# A nanobody interface on ribosomal protein bS18

The surface this nanobody covers on bS18, a protein of the bacterial small ribosomal subunit, is a mix of helices and loops. It is rich in arginine, with acidic and nonpolar side chains in between. All structures here are modeled, and the effects on binding are computed estimates that no experiment has tested.

Target sequence: MAFRNSRNQGKKKRGTKRIRRRKLCPFTSDPQLAEALNYKNPKLLRRFISERGRIIPRRISGVNTSYQRKLSREIKRARVLALVPFTTVKY

Starting nanobody: QVQLQESGGGLVQPGGSLRLSCAASGSGLRVYYEGWYRQDPGKGRELVALIFFDGYKTYAGSVKGRFTISRDNAKNTVYLEMSSLKPEDTAVYYCNARRVDSDGNGYNFWGQGTQVTVSS

In silico complex, binder last:
């Protein structure tokens, strides 16, 4: 089943694991964005929270594992300090 | 489904300019962010520029000040204006569109790529 919109390198052989290093993460590519990643920047944090207040998963945001952990921690801190919303249920 | 059509690549002299376009068509999924990545031979694909749903723009350090991303919502098209091009900018440029549906599920779409070559 095709995953033409995945990050396949066009070689769907079985094969060989010649995966080039990929710099897809916005935080890895933008040091100013990475420096601003803390609970005191709710505008930044809200870009990574869904309309229902859930933290957007890495598959969608492209954020790498280490930055996802930091992002999650800072969002949780910001929620406690009432700077960003908790998850809500819409009617 | 969203289909992406890239255009505007080509051969250009150092110092020159190009404008890349990525037109999106298909179902009415909501924009999360869109932009451009590029891939050099021998290196992985790297972010060039993104524009988020709220208008925030992010750029790789190597292109900041030379490239400008913008979006025309009426045409459902994202643009990358590239100026002061250098041989190091030679790469295949891929349009990327990240969308969300009304249930909050996310979707990630890639274009086929367009070659940009900056000859010395």
């Amino acid at each position: 089943m095709a995953f033409r919109n995945s990050r396949n390198q066009g070689k769907k052989k079985r094969g060989t694991k010649r995966i080039r290093r990929r710099k897809l993460c916005p935080f890895t590519s933008d040091p100013q964005l990475a420096e601003a990643l803390n609970y005191k920047n709710p505008k930044l944090l809200r870009r990574f929270i869904s309309e229902r207040g859930r933290i957007i998963p890495r598959r969608i945001s492209g954020v790498n594992t280490s930055y996802q952990r930091k992002l999650s921690r800072e969002i949780k801190r910001a929620r406690v300090l009432a700077l960003v919303p908790f998850t809500t249920v819409k009617y | 489904q969203v289909q992406l059509q890239e255009s505007g690549g080509g051969l250009v002299q150092p110092g020159g300019s190009l404008r890349l376009s990525c037109a999106a068509s298909g179902s009415g999924l909501r924009v999360y962010y869109e932009g451009w990545y590029r891939q050099d031979p021998g290196k992985g694909r790297e972010l060039v520029a993104l524009i988020f749903f709220d208008g925030y723009k992010t750029y790789a350090g190597s292109v900041k000040g030379r490239f400008t991303i913008s979006r025309d919502n009426a045409k459902n098209t994202v643009y990358l204006e590239m100026s002061s091009l250098k041989p190091e900018d030679t790469a295949v440029y891929y349009c990327n569109a990240r969308r969300v549906d009304s249930d909050g599920n996310g979707y990630n779409f890639w274009g086929q790529g367009t070659q940009v070559t900056v000859s010395s």

Residues are numbered sequentially along each chain, without an antibody numbering scheme. Each step makes one or more replacements in the working design, the best binder so far, and is compared with it.

## CDR3 and the charged contacts

Step 1 is p.Val100Tyr, and predicted affinity stays about level. Binder Val100, in CDR3, has no lasting contact with the target, and tyrosine only grazes target Glu51. Around target Asp30, binder Lys64 gains a salt bridge while Tyr56 and Thr58 each lose a contact. The larger ring seems to add little, and valine stays.

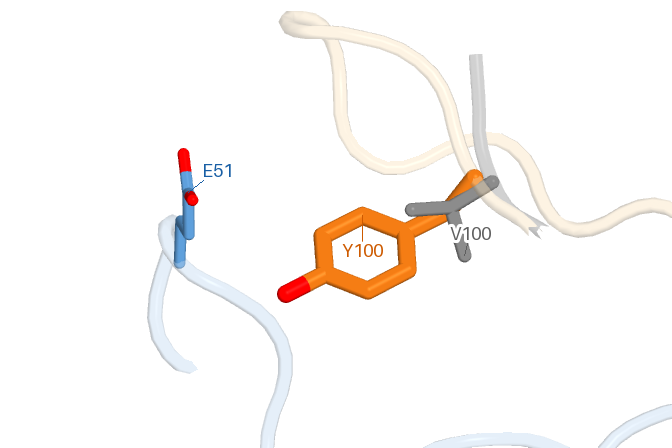
p.Val100Tyr beside target Glu51, with the old side chain gray, the new one orange and target residues blue. These views use one predicted model apiece and draw its polar contacts as dashes; the discussion ignores those that don't recur across predictions.

Computed for step 2, p.Asp54Asn + p.Tyr59Asp + p.Arg98Ser: much weaker binding. No reliable pose emerges, and the set is dropped. In the working design, Asp54 of CDR2 forms a salt bridge with target Arg47, Tyr59 brushes target Ser29, and Arg98 of CDR3 hydrogen-bonds to the backbone of target Ile60. Asparagine lacks the charge and serine the reach, so either could contribute.

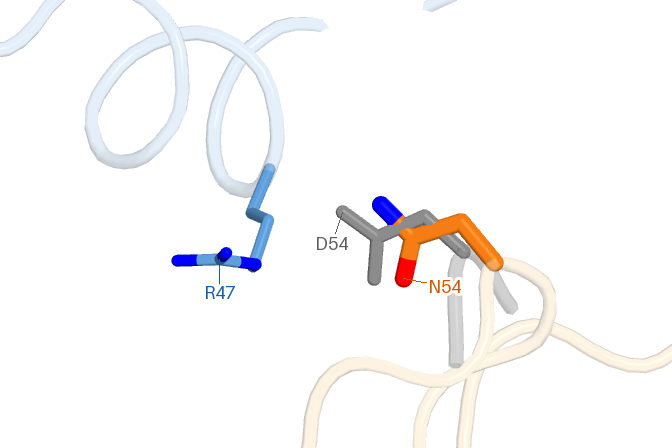
p.Asp54Asn near target Arg47, overlaid on the earlier pose.

With p.Arg30Ser + p.Thr58Ser + p.Asn108Asp in step 3, the interface is predicted to bind far worse. The model cannot place this variant with confidence, and it is discarded. Binder Arg30, in CDR1, normally pairs with target Glu51, binder Thr58 hydrogen-bonds to target Asp30, and Asn108 has no stable partner. The lost charge pair is a plausible cause, though this step does not isolate it.

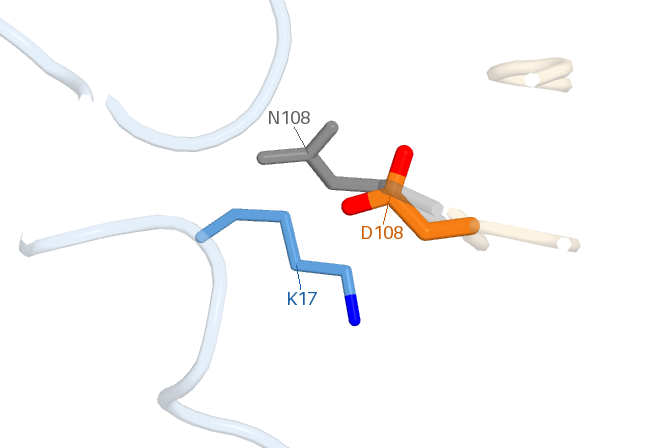
p.Asn108Asp with target Lys17.

In step 4, p.Arg98Lys presumably makes the binder far inferior to the working design in modeled binding. The pose becomes uncertain, and arginine stays. Lysine keeps the positive charge, so the hydrogen bond to the backbone of target Ile60 may depend on arginine's longer reach and flat guanidinium group.

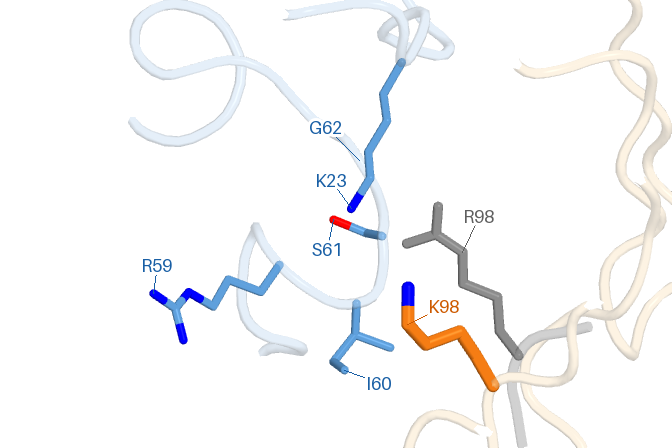
p.Arg98Lys among target Lys23, Arg59, Ile60, Ser61 and Gly62.

## The nonpolar contacts and the CDR3 tip

Step 5 makes p.Phe52Ile, whose predicted affinity is much lower. Binder Phe52, in CDR2, rests against target Arg47 and Phe48, whereas the isoleucine variant has no dependable pose. An aromatic face can suit both an arginine and another ring, which a smaller, branched side chain probably cannot match. Phenylalanine is retained.

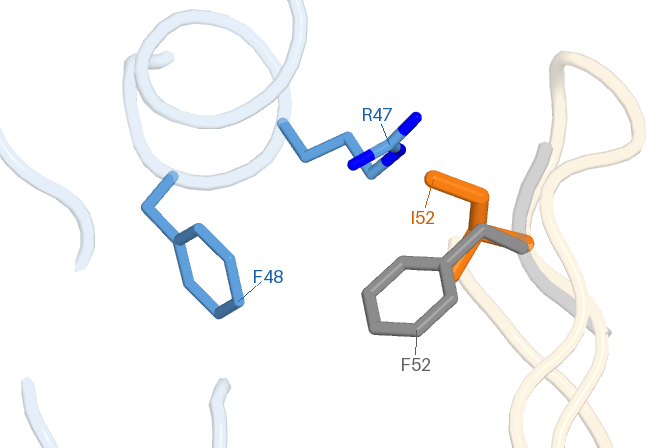
p.Phe52Ile by target Arg47 and Phe48, overlaid on the earlier pose.

For p.Leu50Ile in step 6, predicted affinity rises sharply. Binder Leu50, in CDR2, only skims target Pro26, while isoleucine sits against it. The two side chains are equal in size, so branching nearer the backbone probably gives a closer fit to the proline ring. This variant becomes the working design.

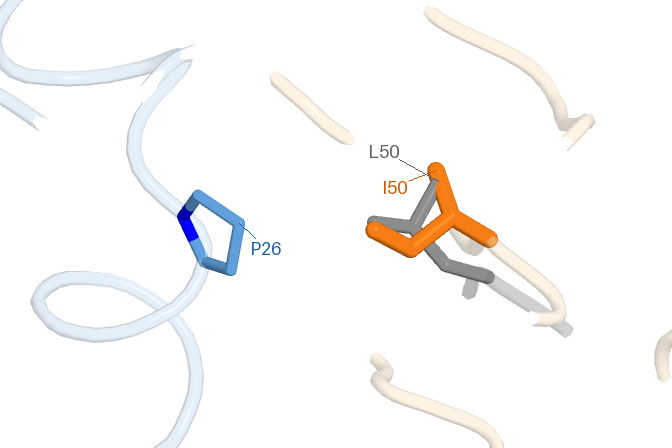
p.Leu50Ile next to target Pro26.

Computed for step 7, p.Ser102Tyr: weaker binding. Both residues make a backbone-to-backbone hydrogen bond from CDR3 to target Arg52. Tyrosine also lies against target Glu51, Arg52 and Lys90, and binder Arg98 gains a bond to the backbone of target Arg59. These added contacts do not explain the decline, and the replacement is set aside.

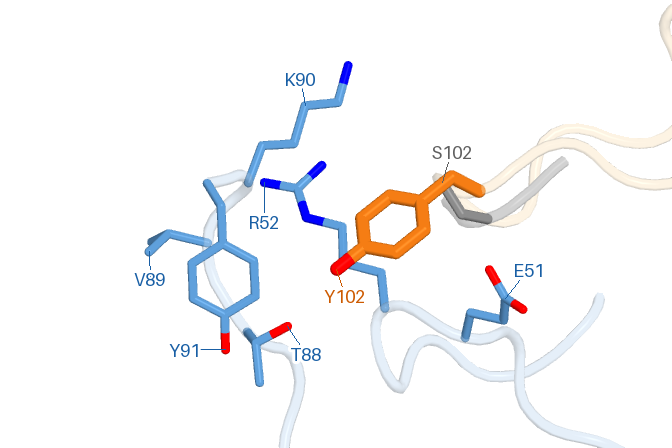
p.Ser102Tyr with target Glu51, Arg52 and Thr88 through Tyr91.

With p.Tyr32Phe in step 8, the interface is expected to bind better. Removing the hydroxyl from this CDR1 residue costs a hydrogen bond to the backbone of target Arg47. The ring keeps its contacts with target Ile56, Ile60 and Ser61, however, and now meets Phe48. Binder Tyr33 also settles against target Pro26, and Asp54 against target Arg47. This largely nonpolar site apparently prefers a plain ring, and Phe32 joins Ile50 in the working design.

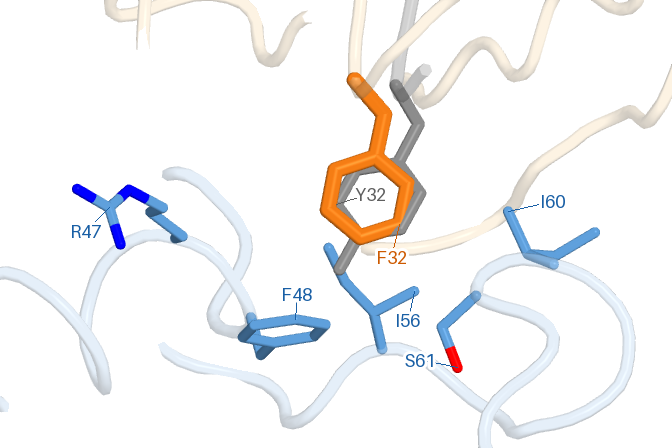
p.Tyr32Phe among target Arg47, Phe48, Ile56, Ile60 and Ser61.

In step 9, p.Thr58Ser + p.Ser102Tyr + p.Gly104Asp presumably makes the binder superior to the working design in predicted binding. Binder Gly104 hardly reaches the target, but aspartate hydrogen-bonds to target Ser50, lies against Arg52 and Arg54, and forms a salt bridge with the latter. Binder Ser58 keeps the hydrogen bond to target Asp30. Binder Tyr102 still bonds through its backbone to target Arg52, but lacks serine's contacts with target Ser50 and Glu51.

Elsewhere, binder Gly61 gains a backbone bond with target Ser29, and Lys64 engages target Asp30 and Gln32, while Tyr56 loses its bond to Asp30. An acid suits the arginine-rich loop, but Asp104 is not tested alone, so the gain belongs to the set. All three replacements are carried forward.

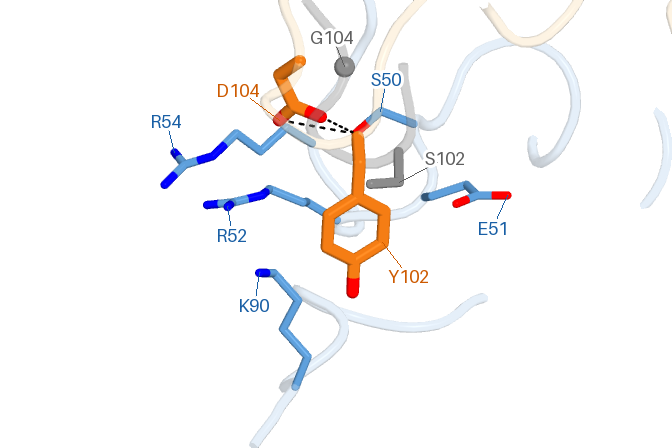
p.Ser102Tyr + p.Gly104Asp with target Ser50, Glu51, Arg52, Arg54 and Lys90.

## CDR1 and CDR2 at target Glu51 and Arg47

Step 10 makes p.Arg30Leu, and its modeled affinity is far lower. Binder Arg30 both leans on target Glu51 and forms a salt bridge with it. Leucine offers no charge, and the variant has no trustworthy pose. Together with the serine in step 3, this suggests that the charge pair matters. Arginine remains.

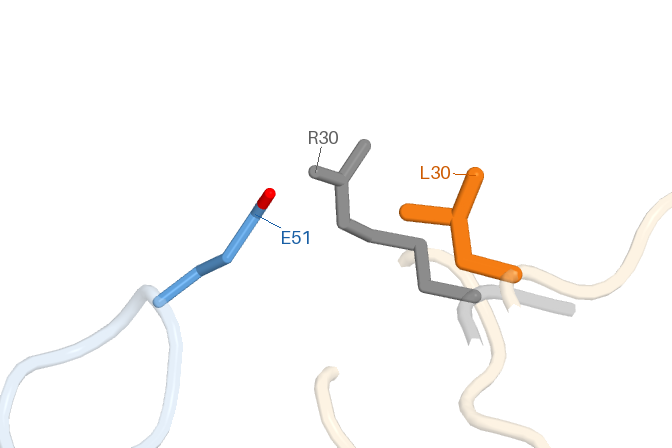
p.Arg30Leu near target Glu51, overlaid on the earlier pose.

For p.Asp54Tyr in step 11, predicted affinity falls steeply. The model finds no convincing placement, and aspartate is kept. Although other aromatic residues of CDR2 lie against target Arg47, a bulky, neutral ring here apparently cannot stand in for the salt bridge.

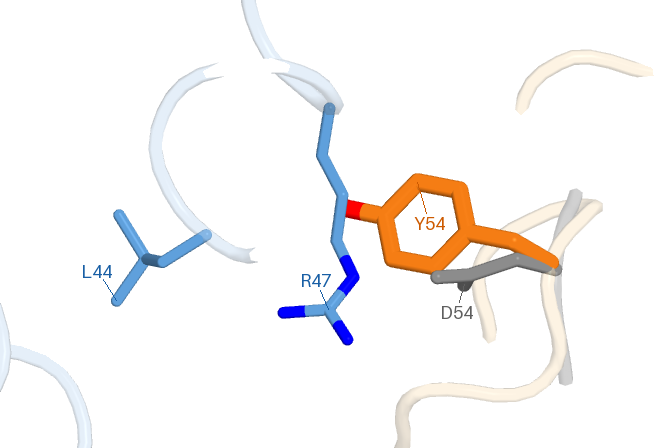
p.Asp54Tyr by target Leu44 and Arg47, overlaid on the earlier pose.

Computed for step 12, p.Tyr33Trp + p.Tyr56Ser + p.Tyr102His: weaker binding. Binder Trp33 trades tyrosine's contact with target Pro26 and its bond to the Ser61 backbone for contact with target Phe48 and a bond to the Arg47 backbone. Binder Ser56 hydrogen-bonds to target Arg47 but no longer reaches target Leu33, and His102 keeps the backbone bond to target Arg52.

Despite new contacts from binder Phe53, Tyr59 and Arg98, the neighboring Phe32 loses touch with target Phe48, Ile60 and Ser61. Tryptophan may be crowding it out, though the three effects cannot be separated. The set is not adopted.

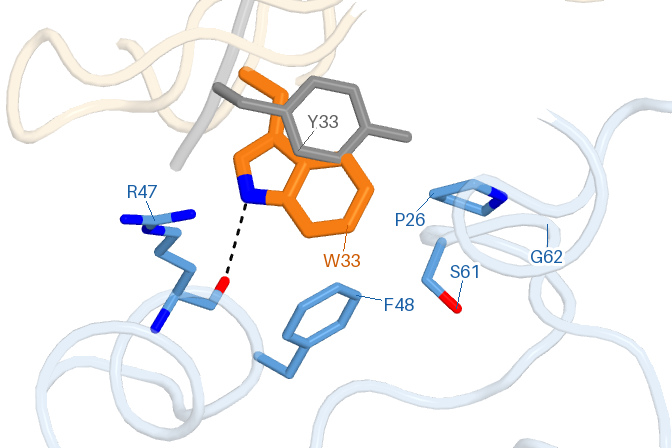
p.Tyr33Trp among target Pro26, Arg47, Phe48, Ser61 and Gly62.

With p.Asp54Arg + p.Asp104Lys + p.Gly106Ile in step 13, the interface is predicted to bind much worse. No pose is well supported, and the set is dropped. The two binder aspartates normally pair with target Arg47 and Arg54, so reversing their charges probably turns attraction into repulsion. Isoleucine also adds bulk where Gly106 just skirts target Ile60, with unknown effect.

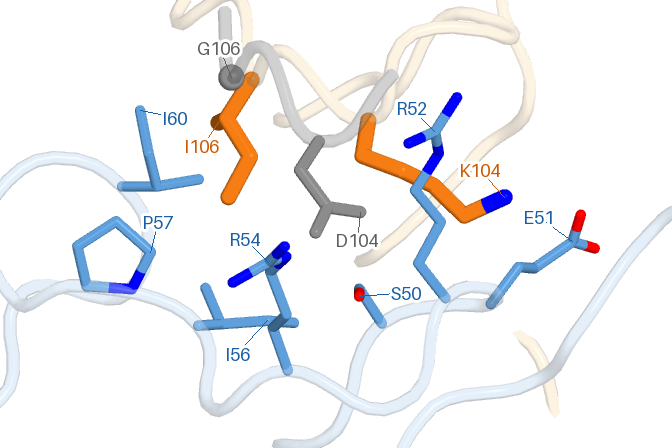
p.Asp104Lys + p.Gly106Ile with target Ser50, Glu51, Arg52, Arg54, Ile56, Pro57 and Ile60, overlaid on the earlier pose.

In step 14, p.Arg30Ser + p.Phe32Pro + p.Tyr33Ile presumably leaves the binder far inferior in computed binding. Its placement is unresolved, and CDR1 stays as it was. The set removes the charge facing target Glu51 and both rings that cover the patch around target Ser61. Proline may also distort the loop, so there are several possible causes.

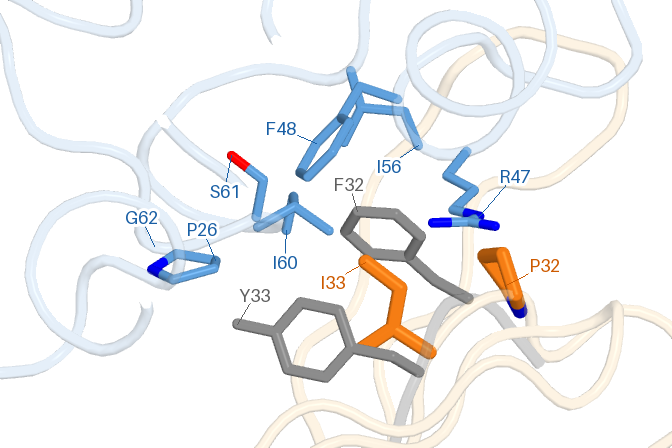
p.Phe32Pro + p.Tyr33Ile with target Pro26, Arg47, Phe48, Ile56, Ile60, Ser61 and Gly62.

Step 15 makes p.Tyr33Val + p.Asp54Thr + p.Tyr59Leu, and expected affinity is much lower. The variant lacks a credible pose and is discarded. Valine cannot reproduce the bond from binder Tyr33 to the target Ser61 backbone, and threonine cannot form a salt bridge with target Arg47. These losses look more serious than changing binder Tyr59, which only brushes target Ser29 and Asp30, but none is isolated.

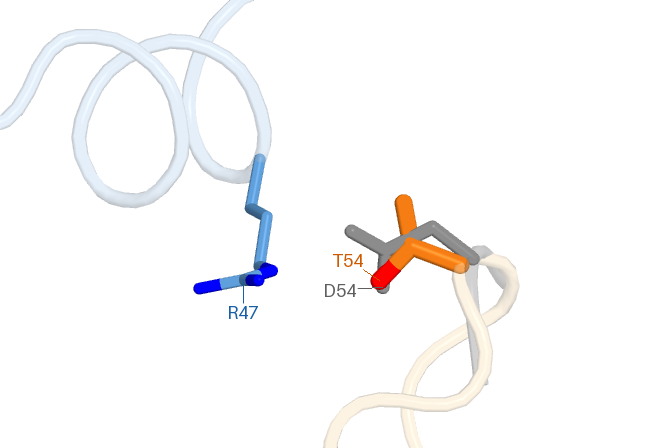
p.Asp54Thr near target Arg47, overlaid on the earlier pose.

## CDR2 at target Pro26 and Arg47

For p.Ile50Tyr in step 16, predicted affinity falls sharply. Tyrosine still lies against target Pro26 and adds a hydrogen bond to its backbone, while binder Tyr56 and Ser58 gain contacts with target Asp30. However, three framework contacts disappear: binder Leu47 with target Pro26, Gly61 with target Ser29, and Lys64 with target Asp30. The larger ring may push the framework away, and isoleucine stays.

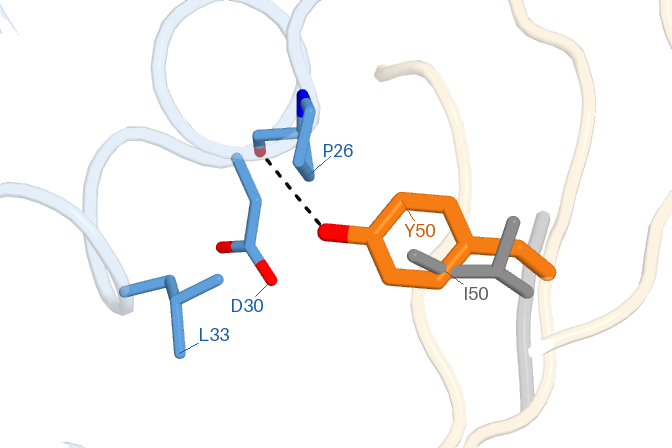
p.Ile50Tyr with target Pro26, Asp30 and Leu33.

Computed for step 17, p.Asp54Glu: much weaker binding. Glutamate keeps the negative charge and adds just one methylene, yet the model no longer settles on a pose. The salt bridge with target Arg47 seems to need aspartate's length as well as its charge, or the CDR2 turn may depend on its shape. Aspartate is retained.

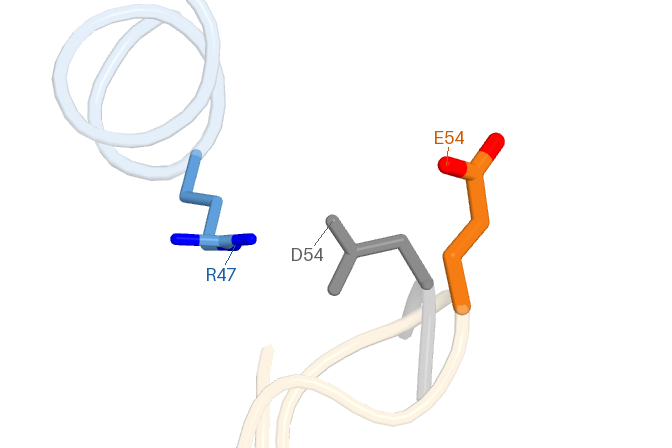
p.Asp54Glu near target Arg47, overlaid on the earlier pose.

With p.Tyr33Leu + p.Phe53Ala + p.Asp54Tyr in step 18, the interface is predicted to bind far worse. The pose is again uncertain, and the set is not kept. It removes a ring and a charge from around target Arg47, along with the hydroxyl that reaches the target Ser61 backbone. Since p.Asp54Tyr alone has a similar effect, little can be concluded about the other two replacements.

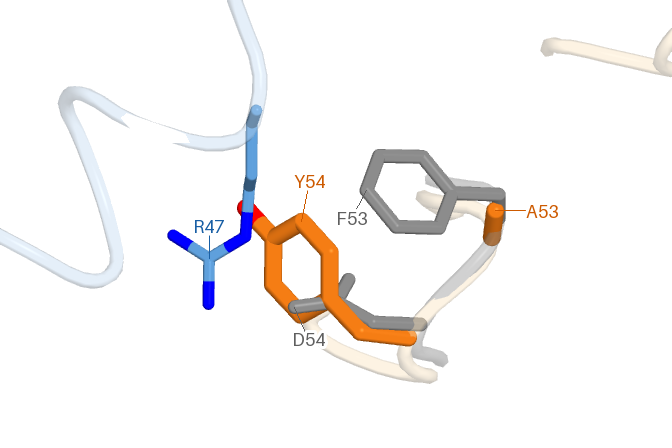
p.Phe53Ala + p.Asp54Tyr by target Arg47, overlaid on the earlier pose.

## What the bS18 surface wants

The best design is the one from step 9, carrying p.Tyr32Phe + p.Leu50Ile + p.Thr58Ser + p.Ser102Tyr + p.Gly104Asp. It is predicted to bind far better than the starting nanobody, and its interface is modeled with confidence.

Final sequence: QVQLQESGGGLVQPGGSLRLSCAASGSGLRVFYEGWYRQDPGKGRELVAIIFFDGYKSYAGSVKGRFTISRDNAKNTVYLEMSSLKPEDTAVYYCNARRVDYDDNGYNFWGQGTQVTVSS

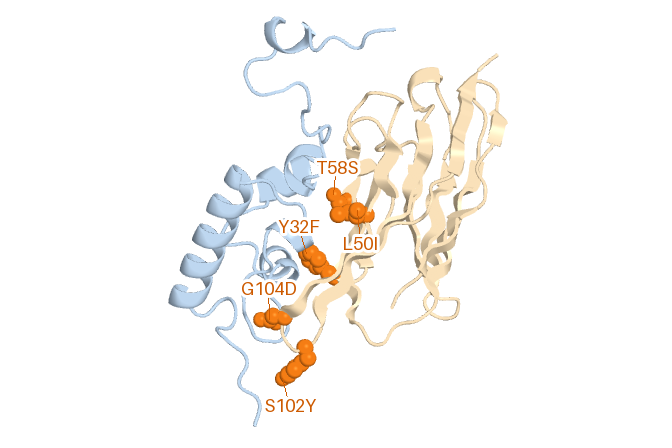
The whole final complex, with the target pale blue, the binder pale orange and side chains that differ from the start as orange spheres.

The predictions favor closely matched polar contacts: binder Arg30 at target Glu51, binder Asp54 at target Arg47, and binder Arg98 at the target Ile60 backbone. In the best model, binder Asp103 and Asp104 also pair with target Arg52 and Arg54, although Asp104 is supported only in combination with Ser58 and Tyr102.

For nonpolar contacts, they favor a compact, branched Ile50 on target Pro26, a plain Phe32 ring against target Phe48, Ile56 and Ile60, and an aromatic Phe52 against target Arg47 and Phe48. Binder Tyr33 appears worth keeping, though it is never replaced alone. The framework extends the interface along the target from Lys23 to Gln32.

The predictions argue against extra bulk at binder position 50, loss of the charge at 30 or the ring at 52, and even conservative swaps such as glutamate at 54 or lysine at 98. On this surface, a side chain that fits appears to be worth more than one that merely adds contacts.